# Editing a nanobody against a tomato leucine-rich repeat protein

The starting design is a nanobody that sits on the repeat strands of a tomato (Solanum lycopersicum) protein containing leucine-rich repeats and a plant-type N-terminal domain.

Target: MHVIALTDNYLTGNLPITICDHLPDLKGLYLCKNSLDGVIPPNLEKCRKLQKLELGDNEFIGTLPRELANLTALTYLYISDLHLEGEIPMEFGNLQKLHELDLAQNEVTGSVPHNIFNMSALQNIDFGENKLSGKQAAQPTPYKCTLLAKLRYLDHLNLS

Starting nanobody: EVQLVESGGGLVQPGGSLRLSCAASGRTISTFDSGWYRQAPGKGRELVAGIDNIEIPPGYADSVKGRFTISRDNAKNTLYLQMNSLRPEDTAVYYCAFLDPRSRSSSEDEFDYWGQGTLVTVSS

Predicted starting complex, target first:
Amino acid sequence: MHVIALTDNYLTGNLPITICDHLPDLKGLYLCKNSLDGVIPPNLEKCRKLQKLELGDNEFIGTLPRELANLTALTYLYISDLHLEGEIPMEFGNLQKLHELDLAQNEVTGSVPHNIFNMSALQNIDFGENKLSGKQAAQPTPYKCTLLAKLRYLDHLNLS
Amino acid sequence: EVQLVESGGGLVQPGGSLRLSCAASGRTISTFDSGWYRQAPGKGRELVAGIDNIEIPPGYADSVKGRFTISRDNAKNTLYLQMNSLRPEDTAVYYCAFLDPRSRSSSEDEFDYWGQGTLVTVSS
Repeated sequence: MHVIALTDNYLTGNLPITICDHLPDLKGLYLCKNSLDGVIPPNLEKCRKLQKLELGDNEFIGTLPRELANLTALTYLYISDLHLEGEIPMEFGNLQKLHELDLAQNEVTGSVPHNIFNMSALQNIDFGENKLSGKQAAQPTPYKCTLLAKLRYLDHLNLS
Repeated sequence: EVQLVESGGGLVQPGGSLRLSCAASGRTISTFDSGWYRQAPGKGRELVAGIDNIEIPPGYADSVKGRFTISRDNAKNTLYLQMNSLRPEDTAVYYCAFLDPRSRSSSEDEFDYWGQGTLVTVSS
């Protein structure tokens, strides 16, 4: 299985900590616009081929797991419109293939780690509407969740 | 500026085949999520096939699964829809569409770039 695409459904509850144990080839996880809660599991690092992670517009809480920086294939990370808190892990600077990083509209604190600005693949970044130190001058265009998720939702539904 | 030129529509009998093309200019289409929509008379637009901007298999609506094949030729910067075993209910205007996650578009629920549409009529 290469993709789990359940964007814009009525999902509730936690993202299973075992989600990656049976999905070694997972490249995309598209779960935007649901009512998922609990923490973002650090065990997502076990999905070592993951390229696109879209968890935005849910009810996730807690901190950003530093372990997400071990997803070295990650190209798109959308984790906005949640209830995330704490600081941005400096390890996120290790995501050398990341093109898009969006964590806007959370409760994230502290300063942006300096090494994030040295990520040469990064093309768009949105830290707006958080509790970060420093002043935001303008908001970038919001990240758009993959609209193709409805096609893939019907292909495979086994998440247990 | 991204511009899209669709072609390949027409009149075909039930059971027939057509291949739609969407030639893009301005930007490389591999950076977009790409799809084909259709709109039958009096109905809303329906997403029938899509390719992600990462390397995963294409997705299809149940109504076309096994009959339609979406593909992309990056060297020609062109998106295709091979439509086989056509039925009268496939009659619609078909649109190619591209979504840029970095787009300056104001709508979160719409693709950013659309072709003008090409009519497919399936009739005896």

Numbering runs sequentially along each chain, without an antibody scheme. The binder's CDR2 lies against the target's Tyr30, Lys52 and Tyr76, while CDR3 reaches Glu100 and the stretch from Tyr143 to Leu148. All structures and binding effects here are computed, not measured.

## Step 1: glutamine in place of Pro57

The binder's Pro57, in CDR2, rests on the target's His2 and makes a backbone hydrogen bond to Arg152. With glutamine there, binding is expected to stay about level. Gln57 hydrogen-bonds to the target's backbone at His2 and Val3, but contacts with Tyr76 and Leu148 lapse elsewhere, perhaps cancelling the benefit. The edit is set aside.

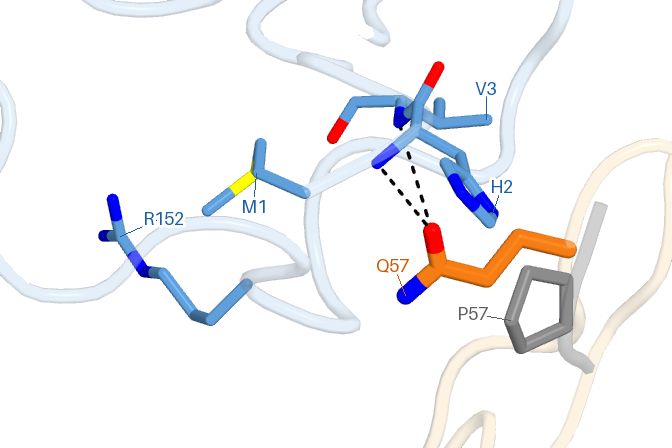
Glutamine in place of Pro57 near target His2, Val3 and Arg152, with the old side chain gray, the new orange and the target blue. These views use one predicted model apiece and draw its polar contacts as dashes; the discussion ignores those that don't recur across predictions.

## Step 2: asparagine in place of Asp52, glycine in place of Ser105

The binder's Asp52 hydrogen-bonds to the target's Tyr30, and Ser105 in CDR3 grazes Lys144. The predicted interaction loses much of its strength, and both edits are dropped. No reliable pose emerges. Removing a negative charge near the target's Lys52 could be responsible, though glycine may also loosen CDR3.

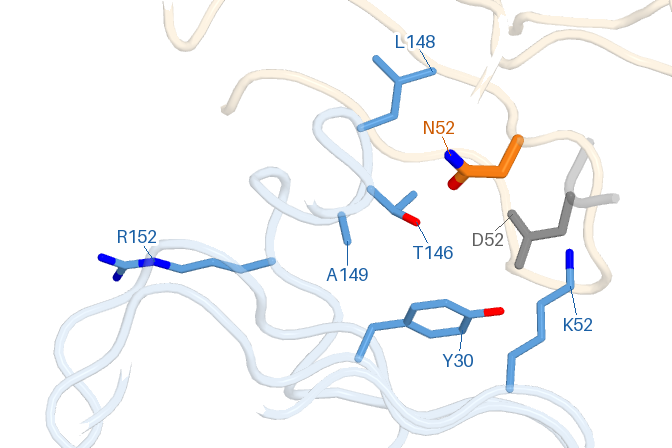
Asparagine in place of Asp52, near target Tyr30 and Lys52.

## Step 3: leucine in place of Ile54, isoleucine in place of Pro58

In CDR2, Ile54 lies against the target's Lys27, Gln51, Lys52 and Tyr76, while Pro58 only brushes Arg152. Carrying both edits, the nanobody is predicted to be a stronger binder, and this becomes the working design. Leu54 keeps Gln51 and Lys52, and Ile58 reaches Leu148. That hydrophobic contact may help, but the edits cannot be credited separately.

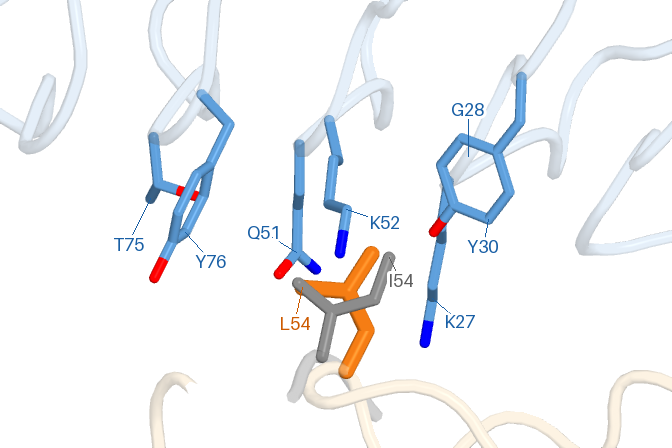
Leucine in place of Ile54, among target Lys27, Gln51, Lys52 and Tyr76.

## Step 4: asparagine in place of Gly59, proline in place of Ser103

The binder's Gly59 skims the target's Leu151 and Asp155, and Ser103 now hydrogen-bonds to Lys144. Introduced into the working design, the pair produces a large predicted loss and is discarded. Asn59 bonds to the backbone of Leu148, Pro103 gives up the Lys144 bond, and the pose shifts. Added bulk at 59 or a stiffened CDR3 could be the cause.

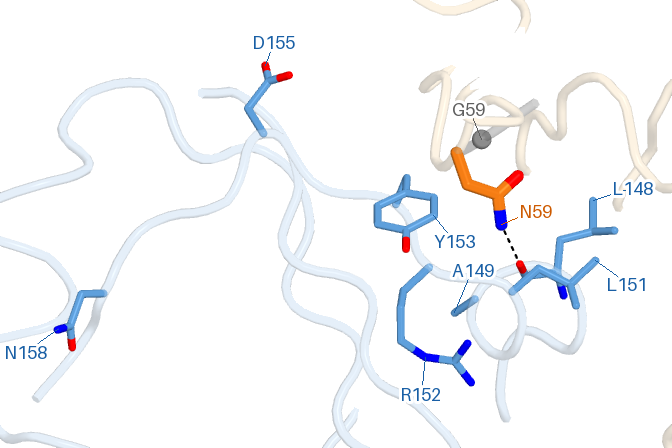
Asparagine in place of Gly59, near target Leu148, Leu151 and Arg152.

## Step 5: alanine in place of Leu54

The binder's Leu54 leans on the target's Gln51 and Lys52. Alanine gives an improved predicted affinity and is carried forward. Ala54 touches Lys52 and Tyr76, the pose shifts, and the binder's Asp52 gains a salt bridge to the target's Lys52. The smaller side chain probably lets CDR2 settle more favorably against the strands.

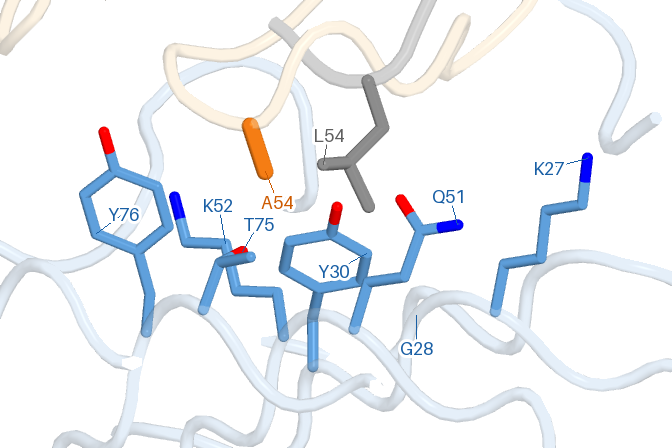
Alanine in place of Leu54, beside target Lys52 and Tyr76.

## Step 6: leucine in place of Pro57, asparagine in place of Arg104

By now Pro57 has only marginal contact with the target's Val3, and Arg104 in CDR3 rests on Thr141. Under these edits the modelled interface becomes stronger, and both are kept. Leu57 nestles among the target's Ala5, Tyr30, Leu148, Ala149 and His156, while Asn104 scarcely reaches Thr141. The binder's framework Lys65 also gains a salt bridge to the target's Asp155. Filling that largely nonpolar pocket is the likeliest explanation, although leucine is never tested alone.

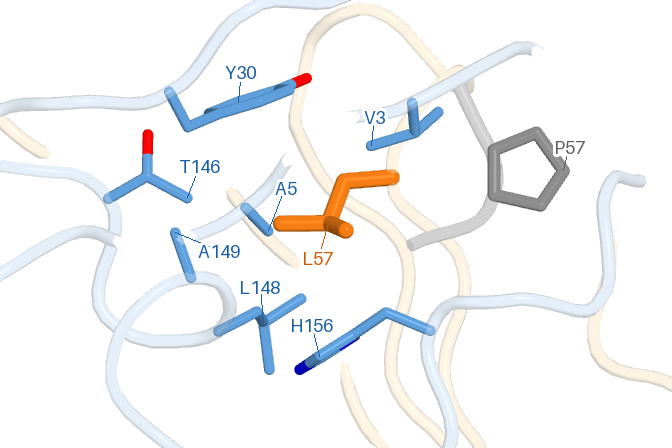
Leucine in place of Pro57, among target Ala5, Tyr30, Leu148, Ala149 and His156.

## Step 7: asparagine in place of Leu57, tyrosine in place of Ser103

The binder's Leu57 occupies that pocket, and Ser103 bonds to the target's Lys144. With both replaced, binding is expected to fall sharply, so neither edit stays. The complex has no dependable pose. A polar amide should suit the pocket poorly, but the bulky tyrosine may share the blame.

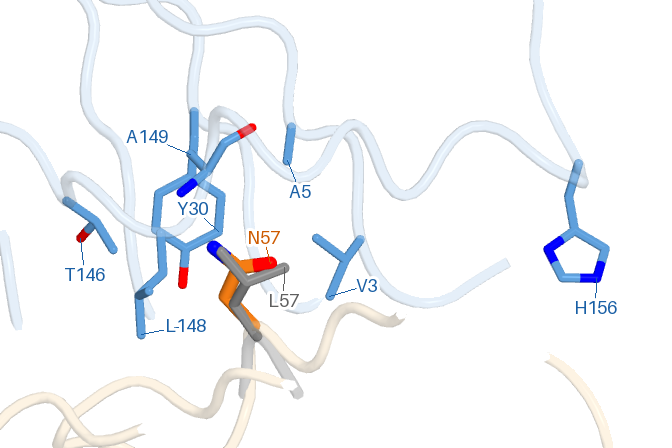
Asparagine in place of Leu57, near target Ala5, Tyr30 and Leu148.

## Step 8: asparagine in place of both Asp52 and Arg102

The binder's Asp52 engages the target's Tyr30 and Lys52. Its Arg102, in CDR3, forms salt bridges with the target's Glu100, Asp102 and Asp126 and also contacts Thr141 and Tyr143. The predicted interaction is far weaker, and the pair is rejected. No trustworthy pose is found, plausibly because both loops lose a charged anchor at once.

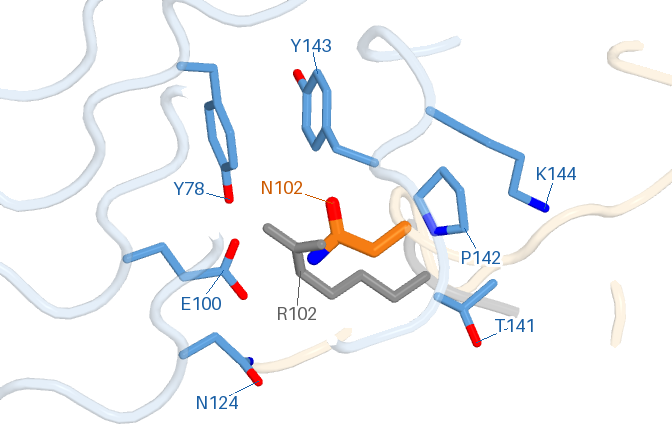
Asparagine in place of Arg102, laid onto the earlier design's pose near target Glu100, Thr141 and Tyr143.

## Step 9: histidine in place of Arg102

Here only Arg102 changes, the binder's link to the target's acidic cluster. Carrying histidine, the nanobody is predicted to be a weaker binder, and arginine stays. His102 hydrogen-bonds to the target's Glu100 and touches Asp102 and Tyr143, but forms no salt bridges. Shorter and mostly neutral, it seems unable to serve the whole cluster.

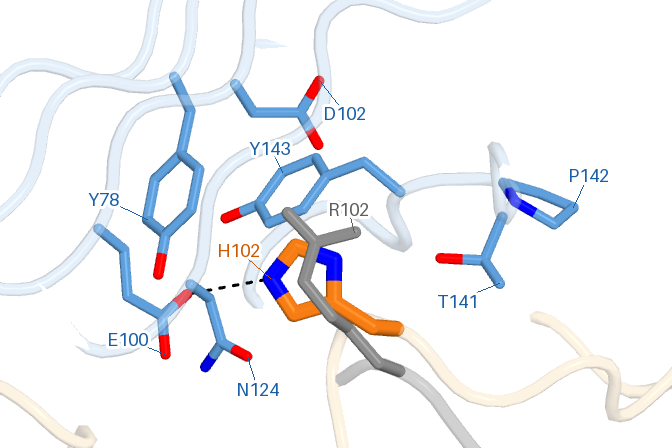
Histidine in place of Arg102, near target Glu100, Asp102 and Tyr143.

## Step 10: threonine in place of Ile58, leucine in place of Pro101

Ile58 now just brushes the target's Asp155 and His156. Pro101, in CDR3, lies on Tyr143 and makes a backbone hydrogen bond with Lys144. Together the edits produce a predicted loss in binding and are dropped. Thr58 finds no lasting partner, Leu101 keeps proline's contacts, and the binder's Lys65 leaves Asp155. Losing proline's rigidity may matter, but the contacts do not settle it.

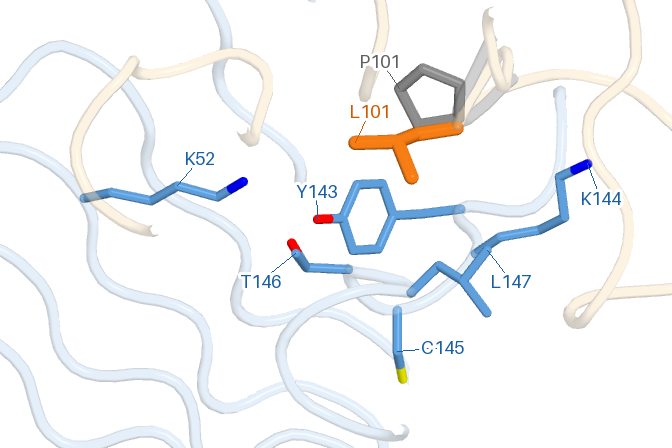
Leucine in place of Pro101, beside target Tyr143 and Lys144.

## Step 11: tyrosine in place of Leu57

The binder's Leu57 sits between the target's Ala5, Tyr30, Leu148, Ala149 and His156. Tyrosine gives a severely compromised predicted affinity, so leucine remains. Tyr57 keeps Ala5 and Tyr30 but trades the rest for Thr146, Leu151, Arg152 and Asp155, and the binder's Lys65 and Asp109 lose their salt bridges to Asp155 and Lys150. The ring appears too large to fit without disturbing its surroundings.

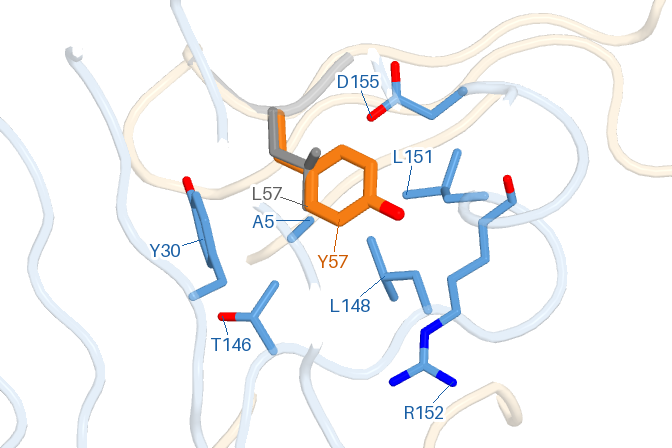
Tyrosine in place of Leu57, near target Ala5, Tyr30, Leu151 and Arg152.

## Step 12: tyrosine in place of Asn53, tryptophan in place of Leu57

In CDR2, Asn53 hydrogen-bonds to the target's Lys52 and touches Tyr76, while Leu57 fills the pocket. Under these edits the modelled interface becomes much weaker, and both are discarded. No convincing pose results. Crowding is likely, given the behavior of tyrosine at 57, though either ring could contribute.

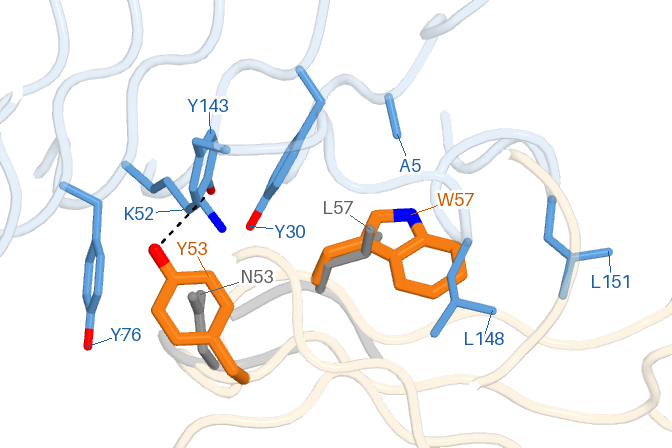
Tryptophan in place of Leu57 and tyrosine in place of Asn53, near target Tyr30, Lys52 and Tyr76.

## Step 13: lysine in place of Pro101

The binder's Pro101 contacts the target's Tyr143 and the backbone of Lys144. With lysine, binding is expected to decrease, and proline is retained. Lys101 preserves those contacts and adds hydrogen bonds to Lys144 and Thr146, but brings its charge near the target's Lys52. Repulsion may outweigh the new bonds, and, as with leucine, the loop may miss proline's stiffness.

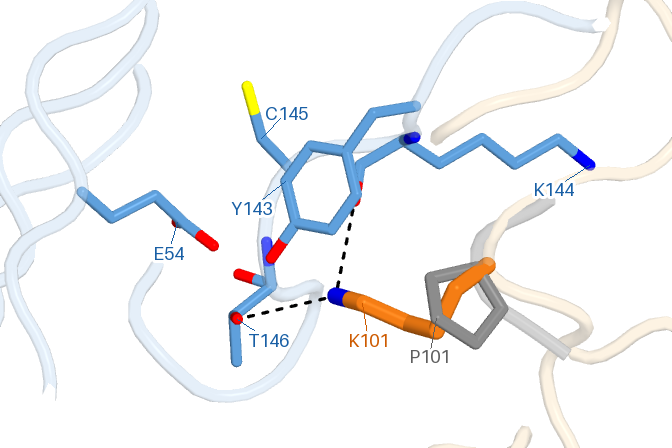
Lysine in place of Pro101, near target Tyr143, Lys144 and Thr146.

## Step 14: glutamate in place of Phe111

Phe111, late in CDR3, rests against the target's Leu147. With glutamate the predicted interaction weakens greatly, and the edit is left behind. Glu111 holds no steady contact, and the binder's Leu99 also loses Leu147. A carboxylate presumably breaks up this small hydrophobic cluster.

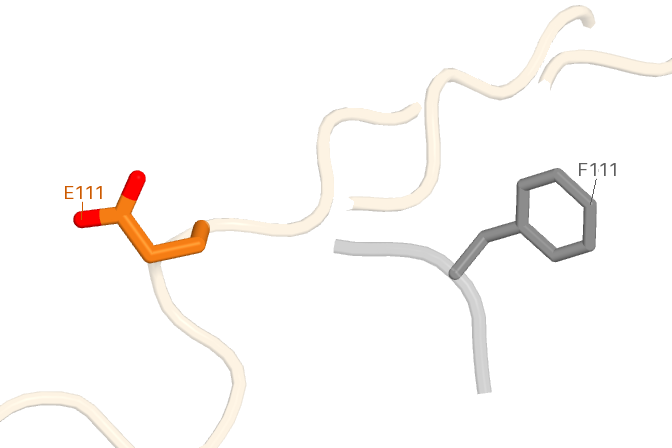
Glutamate in place of Phe111, with the old binder laid onto the new pose and no target residue close enough to draw.

## Step 15: glycine in place of Arg102

The binder's Arg102 spans the target's acidic cluster, Thr141 and Tyr143. Carrying glycine, the nanobody is predicted to bind more weakly, so the working design stands. Only a backbone bond to Thr141 survives, and neighboring Pro101 loses Tyr143. As with histidine, the missing salt bridges are the probable cost.

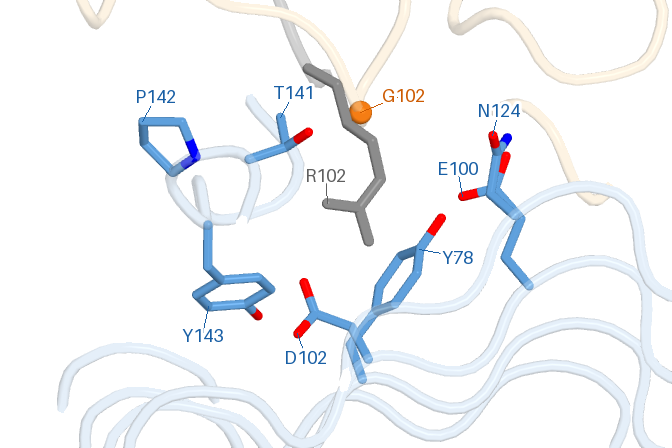
Glycine in place of Arg102, near target Glu100, Asp102 and Thr141.

## Step 16: arginine in place of Ser103, leucine in place of Ser107

In CDR3, Ser103 hydrogen-bonds to the target's Lys144, which Ser107 only grazes. The pair produces a loss in predicted binding and is not kept. Arg103 makes glancing contact with Thr141 and Lys144, and Leu107 has no stable partner. Trading a hydrogen bond for a positive charge near lysine may be the problem, though the edits are not separated.

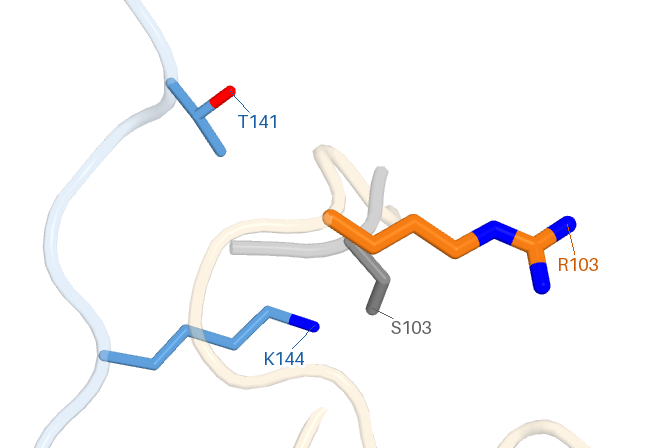
Arginine in place of Ser103, near target Thr141 and Lys144.

## The resulting design

The best design comes from step 6 and differs from the start at Ala54, Leu57, Ile58 and Asn104. It is predicted to bind far better than the start, with a confidently modelled interface.

Final nanobody: EVQLVESGGGLVQPGGSLRLSCAASGRTISTFDSGWYRQAPGKGRELVAGIDNAEILIGYADSVKGRFTISRDNAKNTLYLQMNSLRPEDTAVYYCAFLDPRSNSSSEDEFDYWGQGTLVTVSS

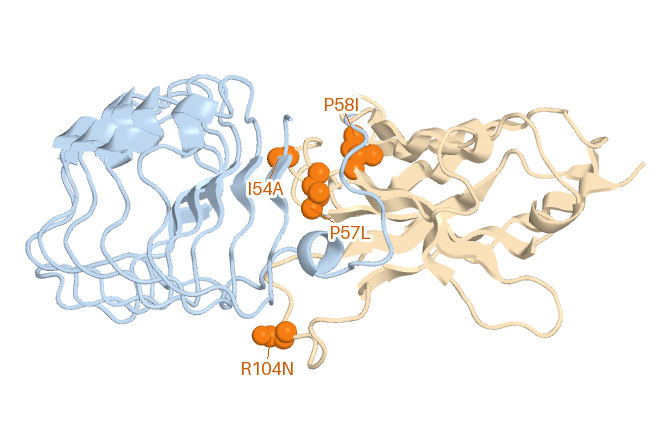
The final complex, target pale blue and binder pale orange, with side chains that differ from the start as orange spheres.

## What this target wants

In CDR2, the predictions favor a small side chain at 54 and a medium aliphatic one at 57, in the pocket around the target's Tyr30 and Leu148. They also favor keeping the binder's Asp52 beside the target's Tyr30 and Lys52, although it is only ever changed alongside another edit.

In CDR3, they favor proline at 101 against the target's Tyr143, arginine at 102 for the acidic cluster, and hydrophobic Phe111 against Leu147. Serine at 103 seems suited to Lys144, again on evidence from paired edits. At the edges, the binder's Lys65, Glu108 and Asp109 complement the target's Asp155, Lys33 and Lys150.

The predictions argue against aromatic bulk at 57, positive charge at 101, an acid at 111 and loss of the arginine at 102. Extra hydrogen bonds do not appear to make up for a poor fit in size or charge.